User: My target is a contact-dependent growth inhibition system immunity protein from Betaproteobacteria. How does this nanobody sit on it?

Target: MTSQKLNALEQLLGSYFHQDWAEEFDSDKSAIQAIIESEPKEQLLAGAHEIDELLGSSLTSDELGEVLINKLGCYFDPATLGLTCEQWLKKVRQEFQHQH

Starting nanobody: QVQLVETGGGLVQAGGSLRLSCAASGSVSSIVTMGWFRQAPGKEREFVATIIVLFDFPYYADSVKGRFTISRDNGKNMVYLQMHSLKPEDTAIYYCAARLATPSGYGDYKYYWGQGTQVTVSS

In silico complex, binder last:
């Protein structure tokens, strides 16, 4: 069912990294912390699994960028921190898997 | 190795519509993306549209958003470009393109190309 791929990650990243996210959060880290504090652990683990699917999909950095913004609704650009989308997603995955 | 064959090009009046088809054969299970590029006379080849196969996710160049639709036949190795509201600036050779995965899972950044099909939009 193609409409349900990456659904947990879309809900997690799209809801917090919306178009005006920088008006609400001081940094990507503060947005991620809000996700971790507000969302169920089962959803965070599902999001981490979906990050594994993305990272294992043989996508280029440009293609990952398109997925982030236009599939997931994530308006944070990792390049603002000098990171590739892959590098940033690895950090997000680690945060979602970490015991809090 | 994949082979790509385009069909459906032709001459059309501005404002008209055209549908391009691309059939893939060979190592088709390894295709990561499949889509379309174009090259107008005297210009570099430019991206038009692609589908990321695993996520069934299409995306488009800004210049064609809202006018072109890419689709794929899941049961066949076919991709289509439905073009509406054609403009003279859409005149180009249209190339079907595919990128394949490697055995290691790391994407090969090289495209495999078809021979191209001419689209001419008269004013």
């Amino acid at each position: 069912m193609t409409s349900q791929k990456l659904n947990a990650l879309e809900q997690l990243l799209g809801s917090y990294f919306h178009q005006d996210w920088a008006e609400e959060f001081d940094s990507d880290k503060s947005a991620i912390q809000a996700i971790i504090e507000s969302e169920p652990k089962e959803q965070l683990l599902a999001g981490a699994h979906e990050i594994d699917e993305l990272l294992g999909s043989s996508l280029t950095s440009d293609e990952l960028g398109e997925v982030l913004i236009n599939k997931l609704g994530c308006y944070f650009d990792p390049a603002t921190l000098g990171l590739t989308c892959e590098q940033w997603l690895k950090k997000v995955r680690q945060e979602f898997q970490h015991q809090h | 190795q994949v082979q790509l064959v385009e069909t459906g090009g032709g001459l059309v009046q501005a404002g008209g519509s055209l549908r391009l088809s691309c059939a893939a054969s060979g190592s088709v299970s390894s295709i990561v993306t499949m889509g379309w590029f174009r090259q107008a006379p005297g210009k570099e080849r430019e991206f038009v549209a692609t589908i990321i196969v695993l996520f069934d996710f299409p995306y488009y160049a800004d210049s064609v958003k809202g006018r072109f639709t890419i689709s794929r036949d899941n049961g066949k190795n076919m991709v289509y470009l439905q073009m509406h509201s054609l403009k003279p600036e859409d005149t180009a050779i249209y190339y079907c393109a595919a990128r394949l995965a490697t055995p290691s899972g790391y994407g090969d950044y090289k495209y495999y190309w078809g021979q191209g099909t001419q689209v001419t939009v008269s004013s």

Reply: All structures and binding outcomes here are computed predictions, not measurements. Numbering runs sequentially along each chain, without an antibody scheme.

In the binder's CDR2, Phe55 lies against target Lys5, Leu6, Leu54, Ser57 and Leu59, while Phe57 rests on a target helix at Glu66, Val67, Asn70 and Lys71. In CDR3, Arg99 forms a salt bridge with target Glu63 and a hydrogen bond to the backbone of target Ser58.

User: Rate R99W plus G105I as positive, negative or null for affinity.

Reply: Strongly negative, by prediction. No reliable pose emerges. Binder Gly105 has no steady contact to lose, so the likelier cause is tryptophan's inability to replace Arg99's salt bridge.

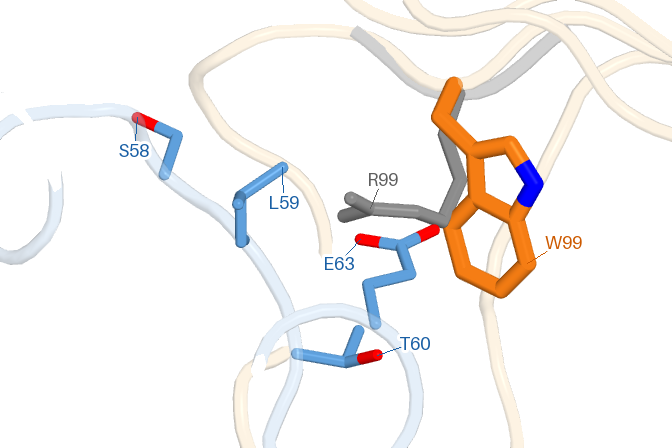
R99W is laid onto the earlier pose near target Ser58, Leu59, Thr60 and Glu63, with the old side chain gray, the new orange and target residues blue. Throughout, dashed lines are the polar contacts of just the one model drawn; a bond that most other predictions lack is treated as absent in the text.

User: What are T102P, G107T and Y109E likely to do to binding?

Reply: They're predicted to enhance it, and this becomes the working design. In CDR3, Thr107 gains contacts glycine lacks, meeting target Thr60 and hydrogen-bonding to the target's Leu59 backbone. Glu109 touches Thr60 as tyrosine does, and position 102 stays out of steady contact. Binder Leu54 and Phe55 let go of target Lys5. No single change can take the credit.

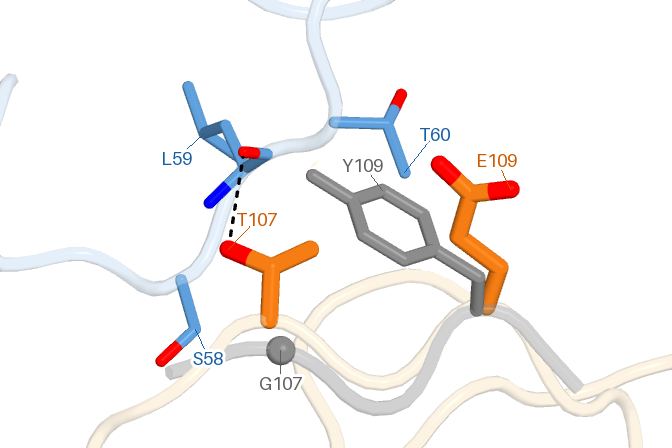
Y109E and G107T appear with target Ser58, Leu59 and Thr60.

User: Label the T33I variant as gain, loss or neutral.

Reply: A predicted loss. In CDR1, Thr33 only grazes target Glu63. Isoleucine presses against it, and binder Phe57 loses target Glu66. Extra bulk beside that glutamate may shift the fit.

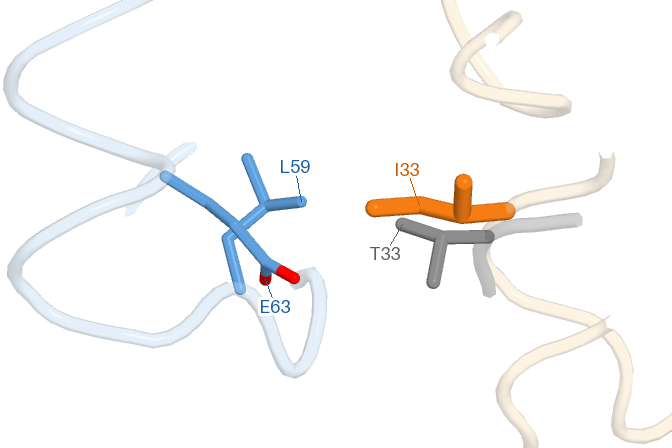
T33I appears with target Leu59 and Glu63.

User: Is F55M neutral as far as binding goes?

Reply: No, it's modelled as detrimental. Methionine keeps target Leu54 and reaches Leu59 and Val67, but gives up Gln4, Leu6 and Ser57. A broad, rigid ring probably fills this patch better than a flexible chain.

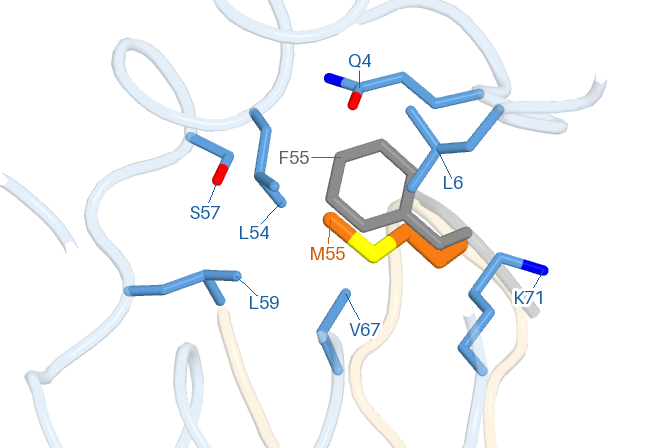
F55M appears among target Gln4, Leu6, Leu54, Ser57, Leu59 and Val67.

User: How would you rate D108K for affinity?

Reply: Null, by prediction. This CDR3 position has no steady target contact with either charge. Binder Tyr59 picks up target Glu63 without evident benefit, and Asp108 stays.

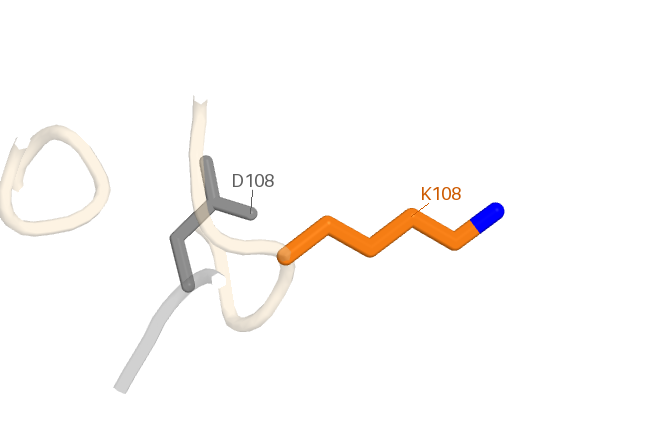
D108K is shown with the old binder laid onto the new pose.

User: What's T107S likely to do?

Reply: Likely nothing, the predictions say. Serine loses threonine's contact with target Thr60 and its bond to the Leu59 backbone, which suggests neither is essential. The working design keeps Thr107.

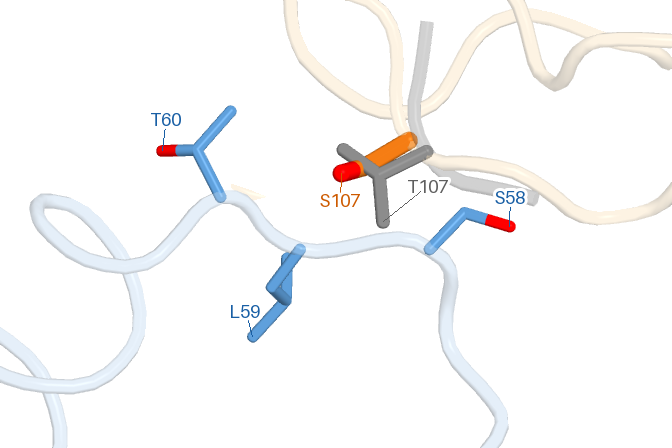
T107S appears with target Ser58, Leu59 and Thr60.

User: Gain, loss or neutral for F55L, Y59F and R99K together?

Reply: A large computed loss, with no dependable pose. Leucine removes the ring lying against target Leu6 and Leu54. Phenylalanine lacks the hydroxyl of binder Tyr59, which hydrogen-bonds to target Glu66. Lysine keeps Arg99's charge but may not span target Ser58 and Glu63. Any of these conservative swaps could be responsible.

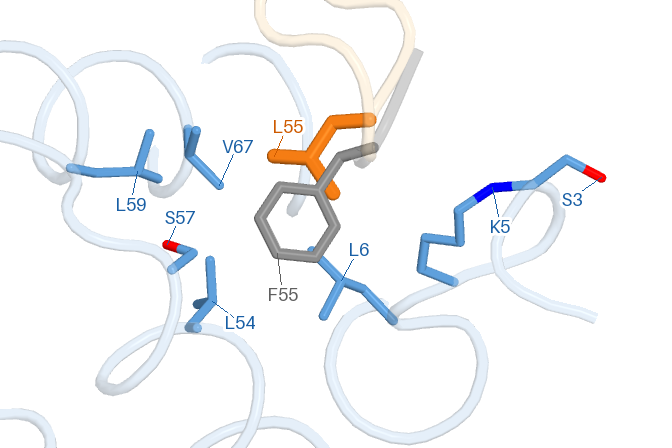
F55L appears among target Leu6, Leu54, Ser57 and Leu59.

User: Is G105S a neutral change?

Reply: Yes, it's expected to be. In CDR3, Gly105 just brushes target Ser58 and serine makes no steady contact, so little seems at stake. Glycine stays.

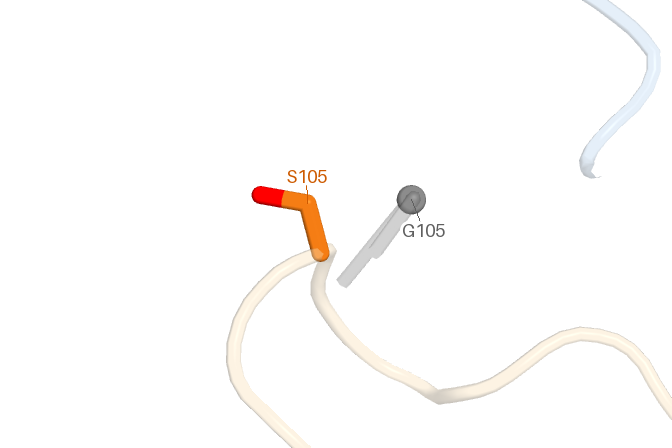
G105S is shown with the old binder laid onto the new pose.

User: Rate D56L plus F57G for affinity.

Reply: Strongly negative in the prediction, which cannot place the binder confidently. Binder Asp56 hardly touches target Ser3, whereas Phe57 covers the target helix at Glu66, Val67, Asn70 and Lys71. Removing that ring is the likelier cause, though the changes aren't separated.

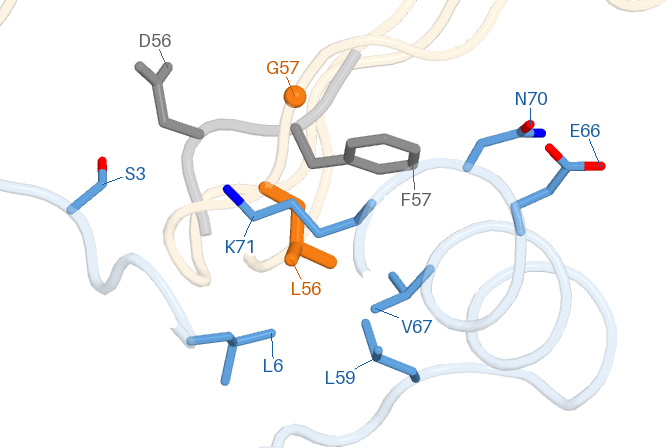
F57G and D56L are laid onto the earlier pose near target Ser3, Glu66, Val67, Asn70 and Lys71.

User: What should T33D, F57Y and E109L do to binding?

Reply: They're expected to diminish it greatly, leaving no trustworthy pose. Asp33 would put a negative charge near target Glu63, Tyr57 would add a hydroxyl against the helix, and Leu109 replaces a polar neighbor of target Thr60. Each might contribute.

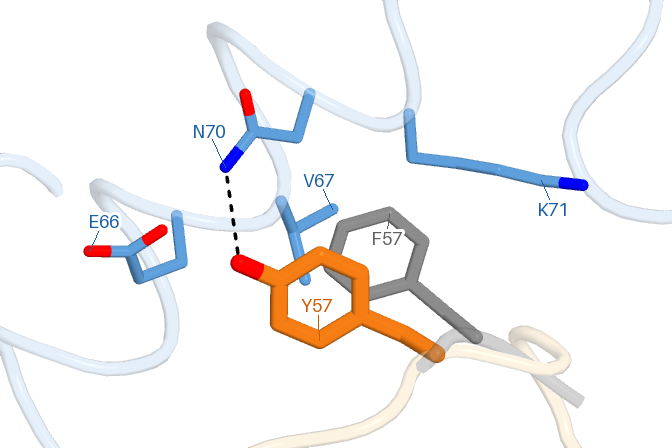
F57Y appears with target Glu66, Val67, Asn70 and Lys71.

User: Label the variant with P103T, K110Y and Y111K.

Reply: Neutral, as modelled, and not carried forward. In CDR3, position 103 makes no steady contact either way, while a faint touch on target Glu63 passes from Tyr111 to Tyr110.

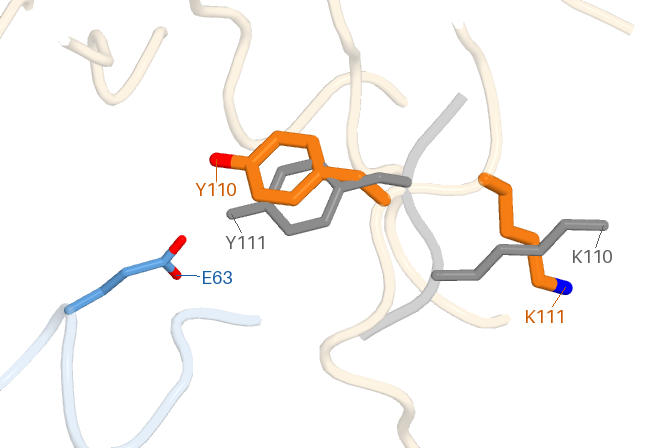
Y111K and K110Y appear with target Glu63.

User: Is the binder change L54R neutral?

Reply: No, it's predicted to be beneficial, and joins the working design. Leucine at this CDR2 position lies against target Gln4, with a hydrogen bond between their backbones. Arginine instead hydrogen-bonds to target Ser57. Its long, positive side chain may suit this polar edge near target Glu53.

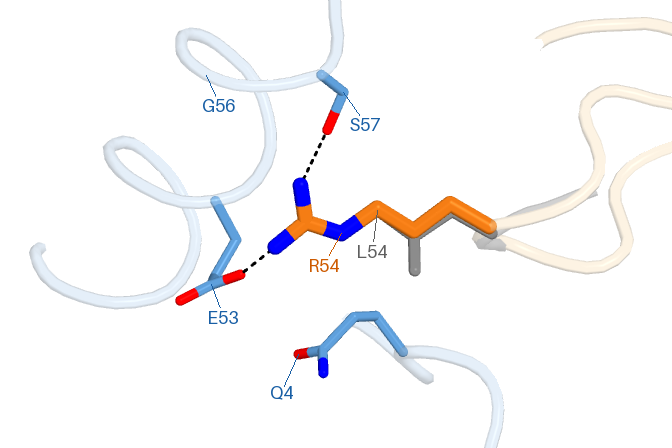
L54R appears with target Gln4, Glu53, Gly56 and Ser57.

User: Positive, negative or null for T33V with P58A?

Reply: Positive, by prediction, and both are kept. Binder Val33 skims target Glu63 just as threonine does, and CDR2 position 58 still has no steady contact. Nearby, binder Arg54 moves its hydrogen bond from target Ser57 to the Glu53 backbone, and Phe55 gains target Leu59. The benefit may come from CDR2 settling differently, through either change.

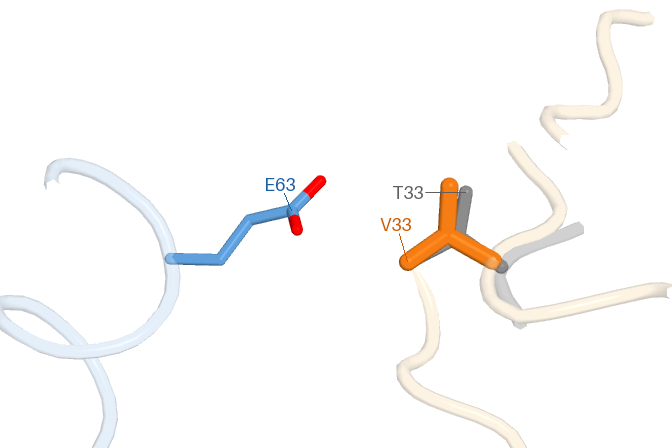
T33V appears with target Glu63.

User: What are A101P and D108K likely to do?

Reply: Likely nothing to predicted binding, so neither is kept. In CDR3, Pro101 sits against target Ser58, which alanine only grazes, while position 108 again finds no steady partner.

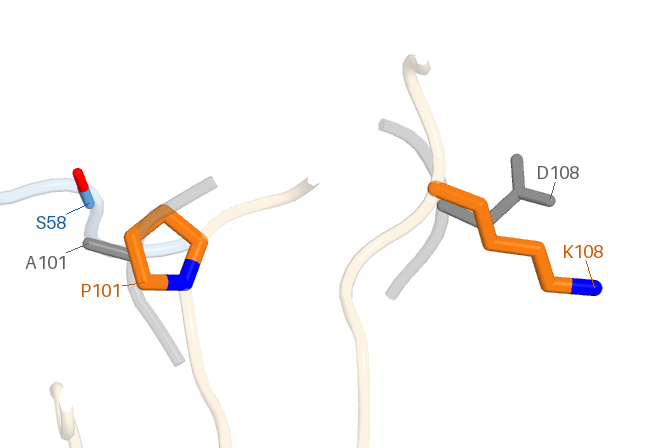
A101P and D108K appear with target Ser58.

User: Label P102L plus E109S as gain, loss or neutral.

Reply: A large predicted loss, without a reliable pose. Binder Pro102 and Glu109 only brush target Ser58 and Thr60, respectively, so the contacts don't explain it. An altered CDR3 shape is one possibility.

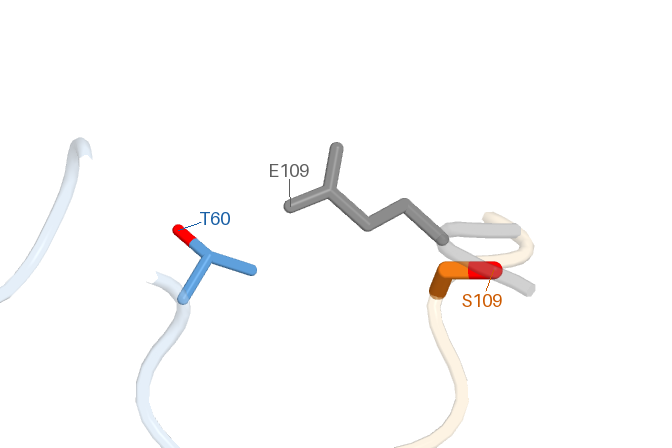
E109S is laid onto the earlier pose near target Thr60.

User: Is R99I neutral for binding?

Reply: No, it's computed to be severely detrimental, and no convincing pose remains. Isoleucine's side chain can supply neither the salt bridge to target Glu63 nor the hydrogen bond to the Ser58 backbone. Coming alone, this change supports Arg99 as an anchor.

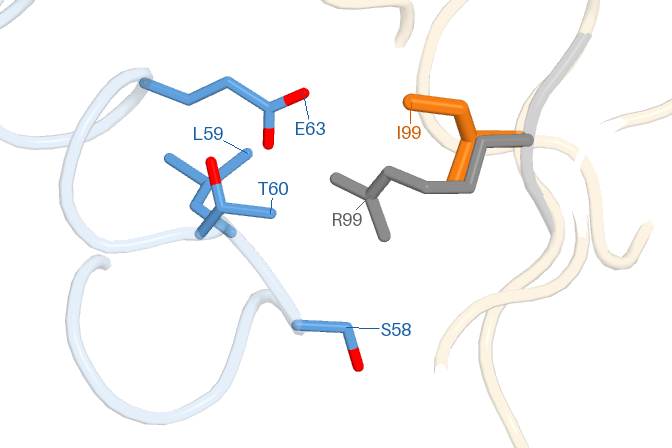
R99I is laid onto the earlier pose near target Ser58, Leu59, Thr60 and Glu63.

User: Rate A101P alone for affinity.

Reply: Null is the prediction. Proline again makes fuller contact with target Ser58 than alanine, to no apparent advantage. The working design keeps Ala101.

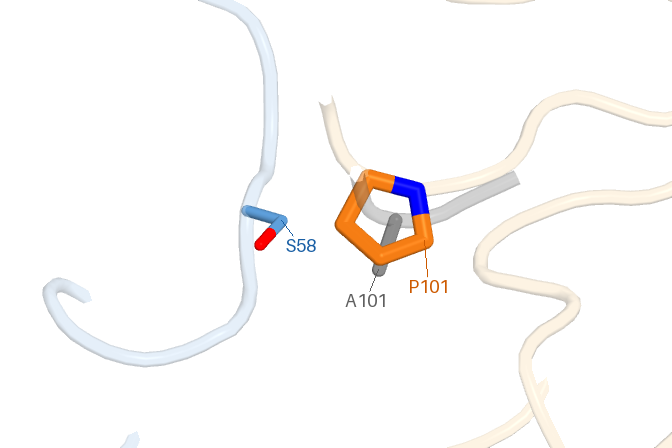
A101P appears with target Ser58.

User: Which design comes out best overall?

Reply: The one carrying T33V, L54R, P58A, T102P, G107T and Y109E. Its predicted binding is far better than the starting design's, with moderate confidence in the interface.

Final design: QVQLVETGGGLVQAGGSLRLSCAASGSVSSIVVMGWFRQAPGKEREFVATIIVRFDFAYYADSVKGRFTISRDNGKNMVYLQMHSLKPEDTAIYYCAARLAPPSGYTDEKYYWGQGTQVTVSS

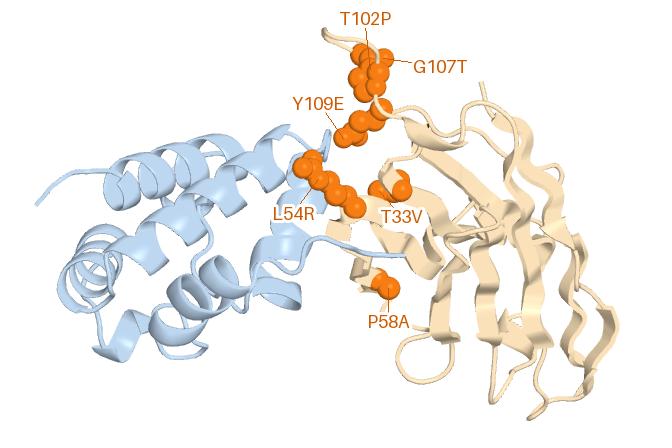
The whole final complex shows the target in pale blue and the binder in pale orange, with side chains that differ from the start as orange spheres.

User: What does this target want from a binder?

Reply: The predictions favor aromatic packing flanked by arginines. Binder Phe55 covers the target's Leu6, Leu54 and Leu59 patch, and Phe57 lies along the target helix around Val67. Arg99 links target Glu63 with the Ser58 backbone. In the final model, Arg54 forms a salt bridge with target Glu53 and hydrogen-bonds to the backbones of Gln4, Glu53 and Gly56. Binder Val32, Ile52 and Tyr59 add packing against target Ser58, Leu59 and Glu66, respectively.

On the binder, they also favor a small, uncharged residue at 33 and keeping Pro102 and Glu109 together. They argue against methionine at 55, isoleucine at 33 and replacing Arg99. Replacing Phe57 looks risky too, though that evidence comes only from combined changes.